Reading substitutions in a minibinder against a winged helix regulator

The target is a two-component transcriptional regulator of the winged helix family, from the Microgenomates group; the sequence shown may be only one domain of it. Every structure and every binding outcome below is computed, and none has been measured.

Target sequence: MPQQNVQQDQVDLGKIPTILLIEDDPVLSKMYSEKFKFEGFNVLTAVNGEDGLHLALSSKVDIILLDLMLPRLSGVELLTQLRSDAKGKTIKVIALTNLAEQEEKDRVMNLGALDYLIKAMQTPEEVVKKVKQHLS
Starting binder, a 74-residue minibinder and the first incumbent: QEPISAKDIIKEAIDEAKKAGNDKARKELEKLLEKADPNDDEDYDKAFYVVWKFVMSQQAKEKKKKKKKKKKKQ

The two are predicted to dock like this:
């Protein structure tokens, strides 16, 4: 987006983290988005894996919260494709999912996810805390 | 133009509870909506928490429905 005021503060917008939320449940997506906006993040959202992958590669994203249980393109497949792209190899990813299978956790962590959070066991406040820990 | 309030988040969850036929969740969310103060950070945290709990319950029900469909294909 073009900026009206080109000052050092505007150039330093890179210090305000951008998080990409990939979550197909519209209530959770809005709730997490508003929680992260409340916490001072720039927030991008996608409701499926294909749009999420596109945003991750076409926008400046500091960290992705990735649900693995997405329709059509699963989160594991999204992460696989993300890591095969030169830009996507270094993007920080935290899995936020209810999929509790150890083999899926191992796959995701081997693909370079920073953490694996179970949605049903992590309150929104706890999720934000984990994200901030990985960005500090 | 205005920031989305805790009330707006709760209202959306109420709509989803209605669609799911979950009268217990709908009533609990309606009570929270009535008491919510959008200028109170604690009420925001309560709203985020209650909406999160509601959605976790709904996703568990949907997972059970998908398991039943797989059994029928056997």
């Amino acid at each position: 987006m073009p900026q009206q005021n080109v000052q050092q503060d505007q150039v330093d917008l890179g210090k305000i983290p951008t998080i990409l939320l990939i979550e197909d449940d519209p209530v959770l997506s809005k709730m997490y988005s508003e929680k992260f906006k409340f916490e001072g993040f720039n927030v991008l959202t996608a409701v499926n894996g294909e749009d999420g992958l596109h945003l991750a590669l076409s926008s400046k994203v500091d960290i992705i919260l990735l649900d693995l249980m997405l329709p059509r393109l699963s989160g594991v497949e999204l992460l696989t494709q993300l890591r095969s792209d030169a830009k996507g190899k270094t993007i920080k990813v935290i899995a936020l999912t209810n999929l509790a299978e150890q083999e899926e956790k191992d796959r995701v962590m081997n693909l370079g996810a920073l953490d694996y959070l179970i949605k049903a066991m992590q309150t929104p406040e706890e999720v934000v805390k984990k994200v901030k820990q990985h960005l500090s | 133009q205005e920031p989305i309030s805790a009330k707006d988040i709760i209202k959306e969850a109420i709509d989803e509870a209605k669609k799911a036929g979950n009268d217990k969740a709908r009533k609990e969310l309606e009570k929270l909506l009535e008491k919510a103060d959008p200028n109170d950070d604690e009420d925001y945290d309560k709203a985020f928490y209650v909406v999160w709990k509601f959605v976790m319950s709904q996703q568990a029900k949907e997972k059970k429905k998908k398991k039943k469909k797989k059994k029928k294909k056997q």

Is the design with D41Y and F48N worth synthesizing if the goal is tighter predicted binding? Both positions belong to the binder's helix 3. In the incumbent, D41 only grazes the target's F38, while F48 lies against the target's M31, E34, K35 and P124.

Prediction: Probably not; it is expected to bind worse, and the incumbent stays. The model does not settle on a placement for either new side chain. N48 is smaller and more polar than phenylalanine, which may cost greasy contact, but the two substitutions came together and neither can be blamed alone.

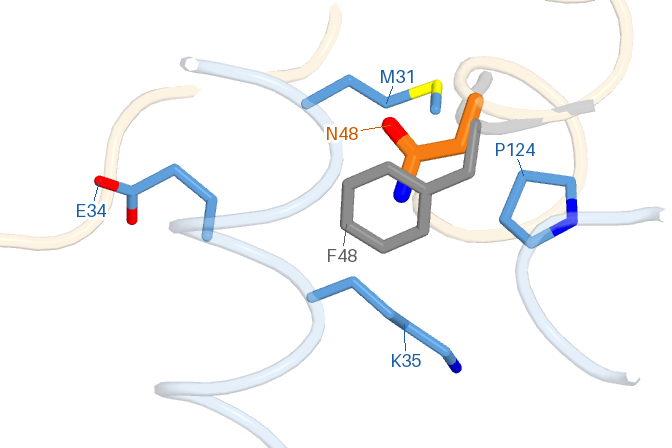
Close-up of F48N with the target's M31, E34, K35 and P124; the old side chain is gray, the new one orange and the target's residues blue. Dashes in these pictures mark polar contacts in a single prediction; the text goes by what most predictions agree on, which may be fewer bonds.

True or false: relative to the incumbent, I4L favors predicted binding to the target. I4 sits near the start of the binder's helix 1, where it rests against the target's E34.

Prediction: False; binding is expected to be about the same, so I4 is kept. L4 touches both K30 and E34 of the target, and its own backbone hydrogen-bonds to E34. Leucine and isoleucine are equally greasy and the same size, which may be why so little changes.

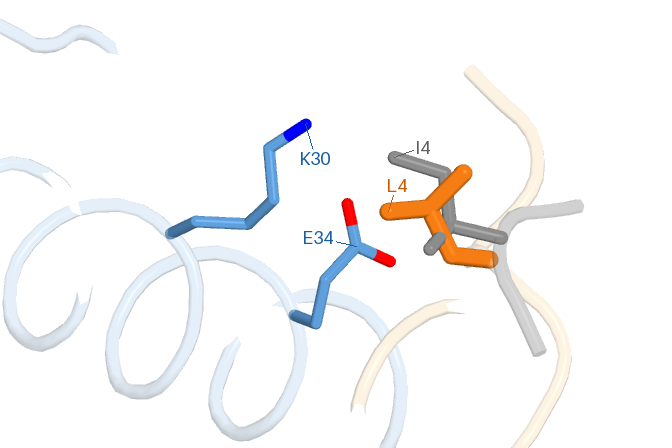
Close-up of I4L with the target's K30 and E34.

In which direction does F48W push predicted binding? This substitution tests F48 by itself, with the same four target neighbors: M31, E34, K35 and P124.

Prediction: Downward, by a plain margin, and F48 stays. The new side chain has no reliable modelled position. Tryptophan is still aromatic but larger, so the likely problem is size: the space that takes a phenylalanine may not take a bigger ring system.

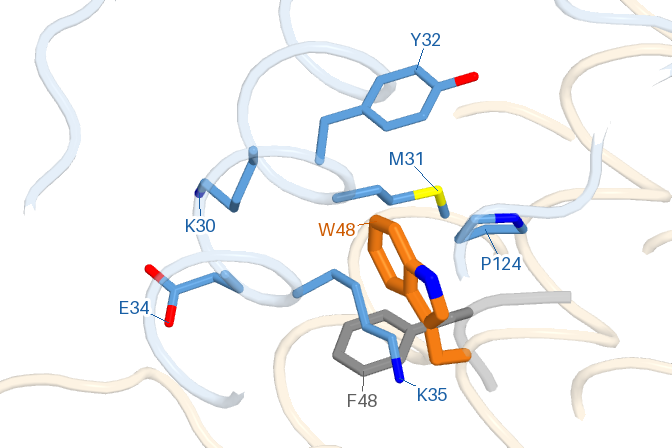
Close-up of F48W with the target's K30, M31, Y32, E34, K35 and P124.

When you have a moment, how does the Y49S design compare with the incumbent in its predicted affinity for the target? Y49, next along helix 3, packs against the target's T123.

Prediction: It falls far short, and Y49 is retained. The contacts of S49 are not resolved with any confidence. Serine keeps a hydroxyl but loses the aromatic ring, so the ring is probably the part that matters here.

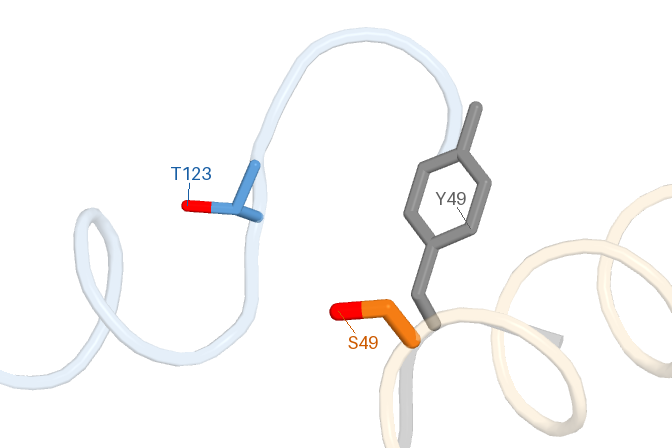
Close-up of Y49S with the target's T123.

Is the design with E12D and F48R worth synthesizing for tighter predicted binding? On helix 1, E12 packs against the target's K30 and forms a salt bridge with it. On helix 3, F48 has the contacts already described.

Prediction: No; it is expected to bind far worse, and neither substitution is carried forward. Neither new side chain is placed dependably. R48 would bring a positive charge near the target's K35, a plausible penalty, but the shorter acid at 12 may contribute too, and this design cannot separate them.

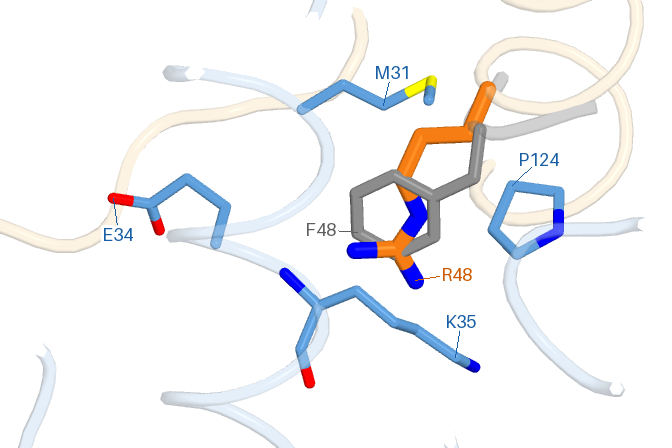
Close-up of F48R with the target's M31, E34, K35 and P124.

True or false: relative to the incumbent, M56S favors predicted binding. M56, farther along helix 3, lies against the target's L28, K119 and A120.

Prediction: False; it is expected to weaken binding, and M56 stays. The model leaves the contacts of S56 uncertain. Serine is short and polar, so it probably cannot replace the greasy reach of methionine.

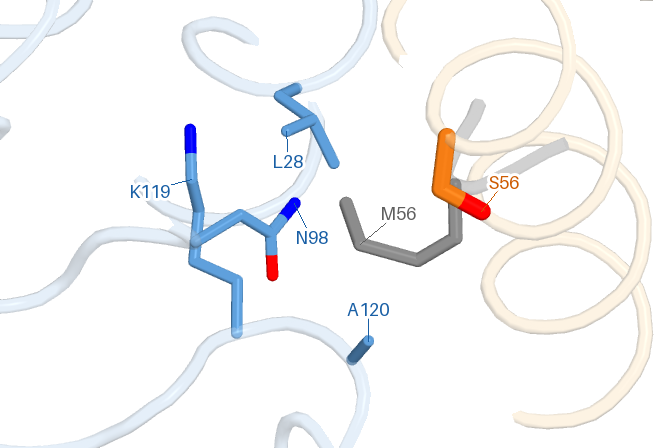
Close-up of M56S, laid onto the earlier design's pose, with the target's L28, N98, K119 and A120.

In which direction does M56P push predicted binding? The residue being replaced is the same methionine, with the same three neighbors.

Prediction: Sharply downward, so M56 remains. P56 has no trustworthy placement. Proline tends to disrupt a helix when placed within one, so the damage may reach beyond this one side chain.

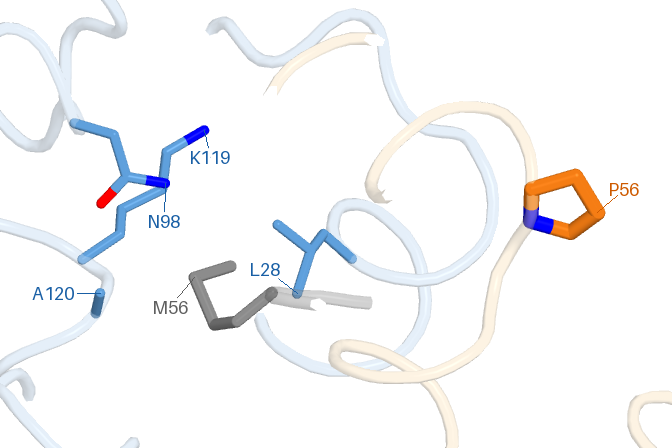
Close-up of M56P, laid onto the earlier design's pose, with the target's L28, N98, K119 and A120.

When you have a moment, how does the design with F48R and V51L compare with the incumbent in predicted affinity? Both residues are on helix 3: F48 covers M31, E34, K35 and P124 of the target, and V51 also touches M31.

Prediction: It falls far short, and both original residues are kept. Neither replacement settles in the model. Arginine again puts a positive charge near K35, which may hurt, yet V51L was never tried alone and its share is unknown.

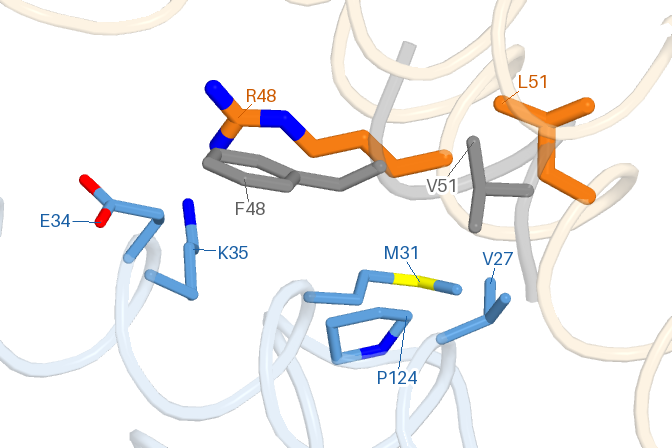
Close-up of F48R and V51L with the target's V27, M31, E34, K35 and P124.

Is the D45W design worth synthesizing for tighter predicted binding? D45, on helix 3, makes a salt bridge with the target's K35, though it also sits close to the target's E125, which carries the same negative charge.

Prediction: No; it is expected to bind far worse, and D45 is kept. W45 has no clear modelled position. Tryptophan cannot supply the negative charge that pairs with K35, and it is much bulkier; either could explain the loss.

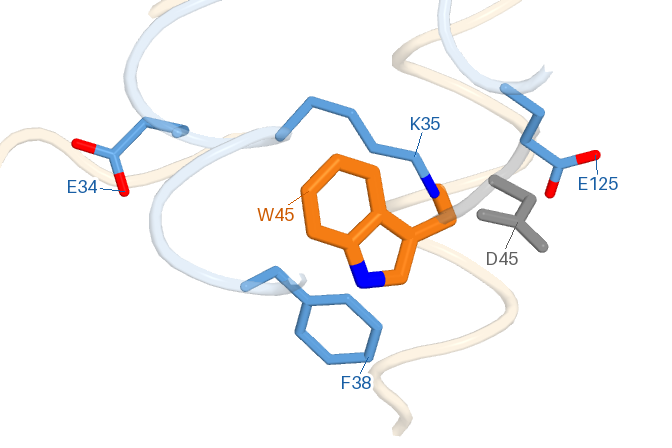
Close-up of D45W with the target's E34, K35, F38 and E125.

True or false: relative to the incumbent, E12L favors predicted binding. E12 packs against the target's K30 and pairs with its charge.

Prediction: True; binding is expected to improve, and E12L becomes part of the new incumbent. L12 still packs against K30 but gives up the salt bridge. Elsewhere, the binder's Q1 gains contact with the target's K37 and a side-chain hydrogen bond to the backbone of V43, and the backbone of I4 now bonds to E34. Greasy contact with the long carbon chain of K30 may repay the lost charge pair.

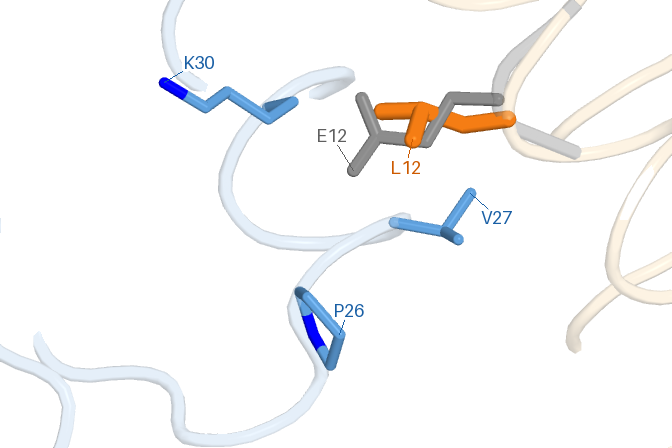
Close-up of E12L with the target's P26, V27 and K30.

In which direction does Q1M push predicted binding, now that L12 is in place? Q1, in the loop at the binder's start, packs against the target's K37 and hydrogen-bonds through its side chain to the backbone of V43.

Prediction: Downward, and Q1 stays. M1 keeps no lasting contact with the target, and the binder's D41 also loses its packing on F38. Methionine lacks the polar amide of glutamine, so losing that hydrogen bond is a reasonable explanation.

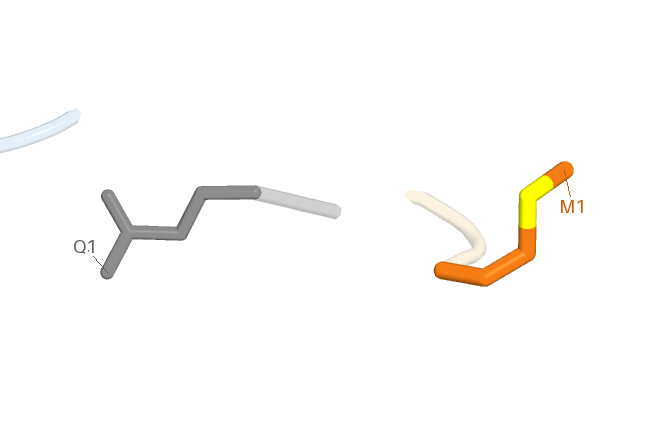
Close-up of Q1M, with the old binder laid onto the new pose and no target residue close enough to be drawn.

When you have a moment, how does F48W compare with the incumbent in predicted affinity when it is tried again beside L12? Here F48 packs against the target's M31, E34 and K35.

Prediction: It falls far short, and F48 stays once more. The tryptophan again lacks a dependable placement. Its extra bulk remains the likeliest trouble, and the change at position 12 does not appear to have helped.

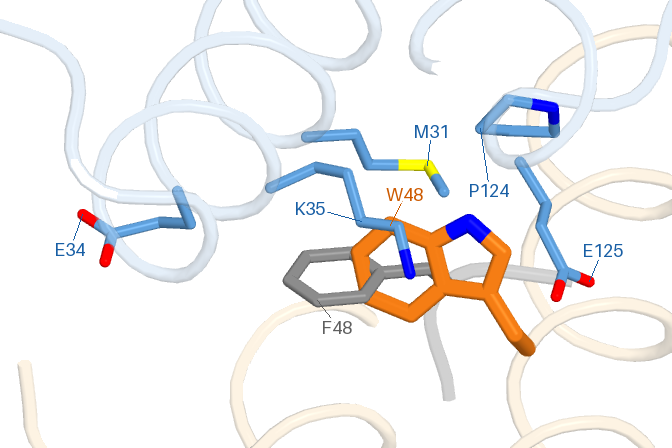
Close-up of F48W with the target's M31, E34, K35, P124 and E125.

Is the Y49E design worth synthesizing for tighter predicted binding? Y49 still rests on the target's T123.

Prediction: No; it is expected to bind far worse, and Y49 is kept. The model offers no firm contacts for E49. Like serine before it, glutamate lacks the aromatic ring, and it adds a negative charge as well.

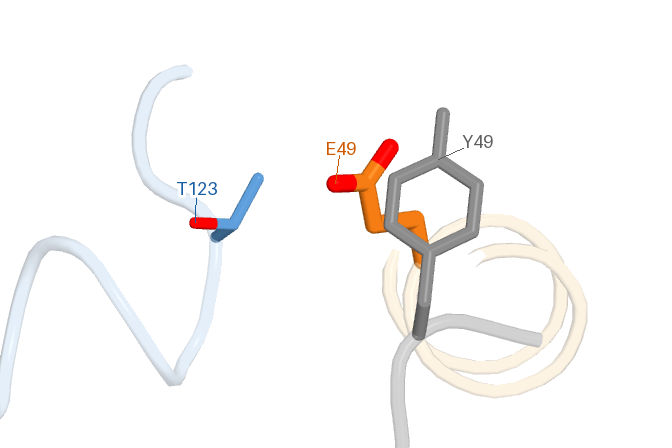
Close-up of Y49E with the target's T123.

True or false: relative to the incumbent, M56D favors predicted binding. M56 continues to cover the target's L28, K119 and A120.

Prediction: False; it is expected to weaken binding greatly, and M56 stays. D56 is not confidently positioned. A positive K119 nearby might seem to invite an acid, but aspartate is short and charged, probably a poor substitute for methionine beside L28 and A120.

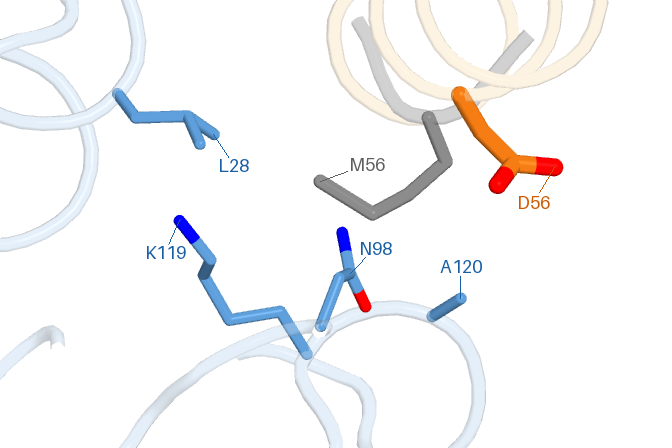
Close-up of M56D, laid onto the earlier design's pose, with the target's L28, N98, K119 and A120.

In which direction does Q59H push predicted binding? Q59, toward the end of helix 3, hydrogen-bonds to the target's N98.

Prediction: Nowhere much; binding stays about level, and Q59 is kept. H59 trades the bond to N98 for one to the target's D25, and also packs against D25 and L28. One polar contact seems to stand in for another.

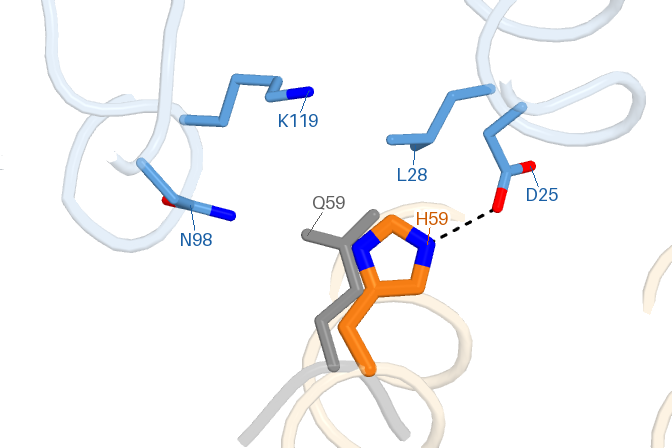
Close-up of Q59H with the target's D25, L28, N98 and K119.

When you have a moment, how does M56Q compare with the incumbent in predicted affinity? The methionine and its contacts with L28, K119 and A120 are unchanged.

Prediction: It falls far short, and M56 remains. Q56 has no settled placement. Glutamine is close to methionine in length but much more polar, which suggests that length alone is not enough here.

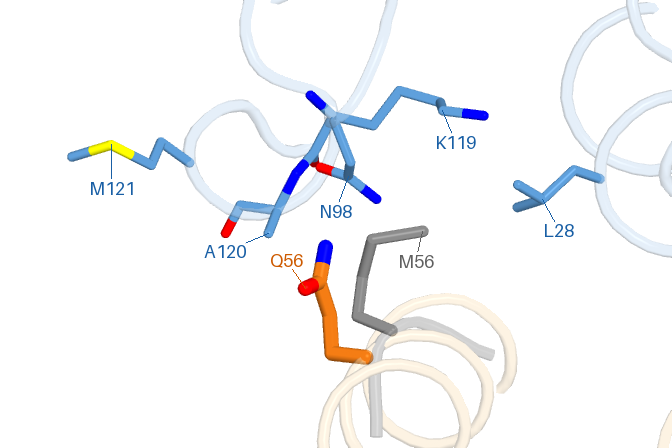
Close-up of M56Q, laid onto the earlier design's pose, with the target's L28, N98, K119, A120 and M121.

Is the design with I4S and V55K worth synthesizing for tighter predicted binding? On helix 1, I4 packs against the target's K30 and E34 and bonds to E34 through its backbone. On helix 3, V55 packs against the target's V27 and L28.

Prediction: Yes, likely so; binding is expected to improve, and both substitutions join the incumbent. K55 keeps the packing on V27 and L28 and adds a salt bridge with D25. S4 holds no lasting contact, Q1 loses its contacts with K37 and V43, and the binder's E16 now sits near D25, a like charge. The new salt bridge is a plausible source of the gain, but the pair was not separated.

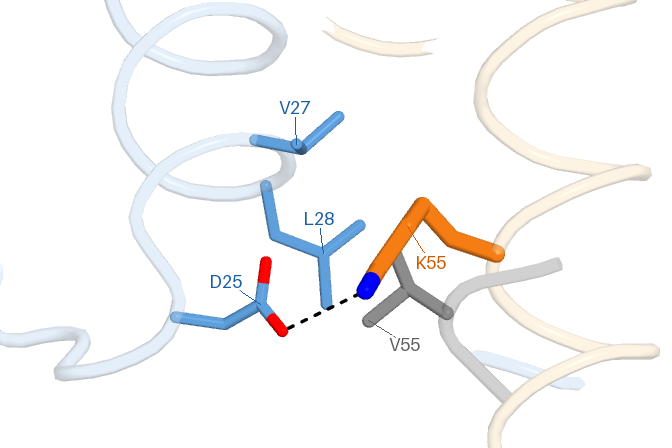
Close-up of V55K with the target's D25, V27 and L28.

True or false: relative to the incumbent, S5G favors predicted binding. S5, on helix 1, only skims the target's E34.

Prediction: True; binding is expected to improve, and G5 is carried forward. Yet G5 skims E34 just as lightly, so the contacts do not explain the gain.

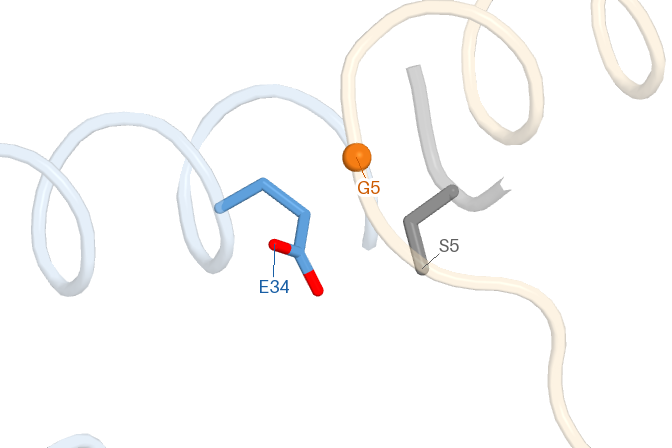
Close-up of S5G with the target's E34.

In which direction does Y44I push predicted binding? Y44, near the start of helix 3, packs against the target's F38.

Prediction: Upward, and I44 is carried forward. Isoleucine packs against the same F38. It is purely greasy, with no hydroxyl to accommodate, which may suit this neighbor, though the contacts alone do not show why it does better.

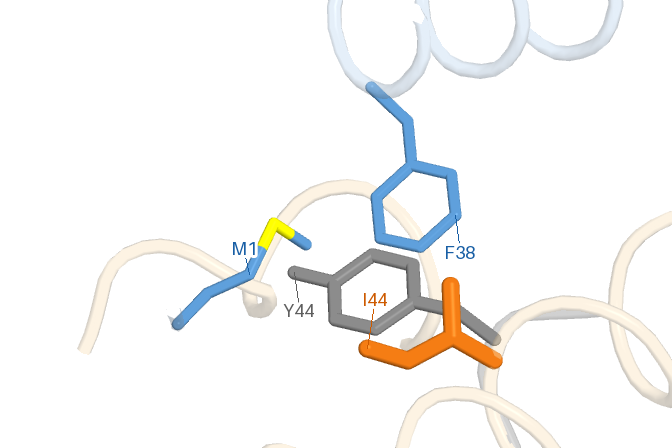
Close-up of Y44I with the target's M1 and F38.

This last design is the overall best, with predicted binding far better than the start. It carries E12L, I4S, V55K, S5G and Y44I.

Final binder: QEPSGAKDIIKLAIDEAKKAGNDKARKELEKLLEKADPNDDEDIDKAFYVVWKFKMSQQAKEKKKKKKKKKKKQ

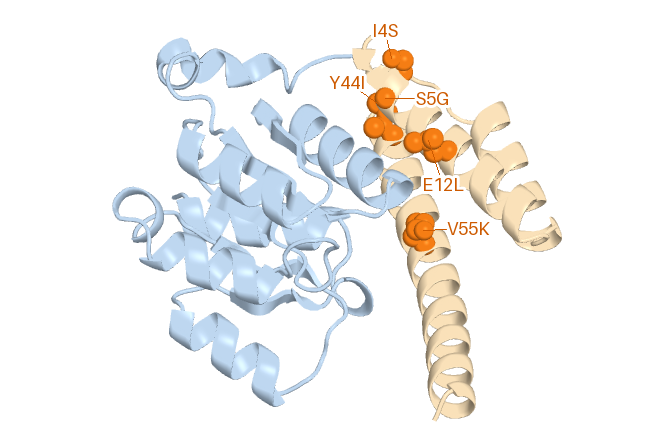
The whole final complex, with the target pale blue, the binder pale orange and the side chains that differ from the start shown as orange spheres.

What does this target want from a binder? The predictions favor a largely greasy, well-fitted helix 3. Position 48 favors phenylalanine against M31, E34, K35 and P124: tryptophan does worse alone twice, and asparagine and arginine do worse in company. Position 56 favors methionine against L28, K119 and A120; avoid serine, aspartate, glutamine and proline. Position 49 favors tyrosine on T123, since serine and glutamate are both predicted to do far worse. Position 44 favors isoleucine over tyrosine beside F38.

Charge appears to help where it has a partner. Keep D45 opposite K35, and avoid tryptophan there. K55 opposite D25 looks promising, with the doubt that it arrived together with I4S. A charge pair is not always best, though: at position 12, leucine on K30 is favored over glutamate.

Other positions are more forgiving or less certain. Q59 and H59 are predicted to be equals, as are I4 and L4. Q1M is predicted to hurt, yet a later, better design does without Q1's contacts. G5 is favored for no visible reason. W52, which packs along M31, A120, Q122, T123 and P124 and bonds to the backbone of K119 and Q122, was never varied, nor was I9, which packs on K30, M31 and E34; both are sensible to keep. E16, close to the like-charged D25, is also untested.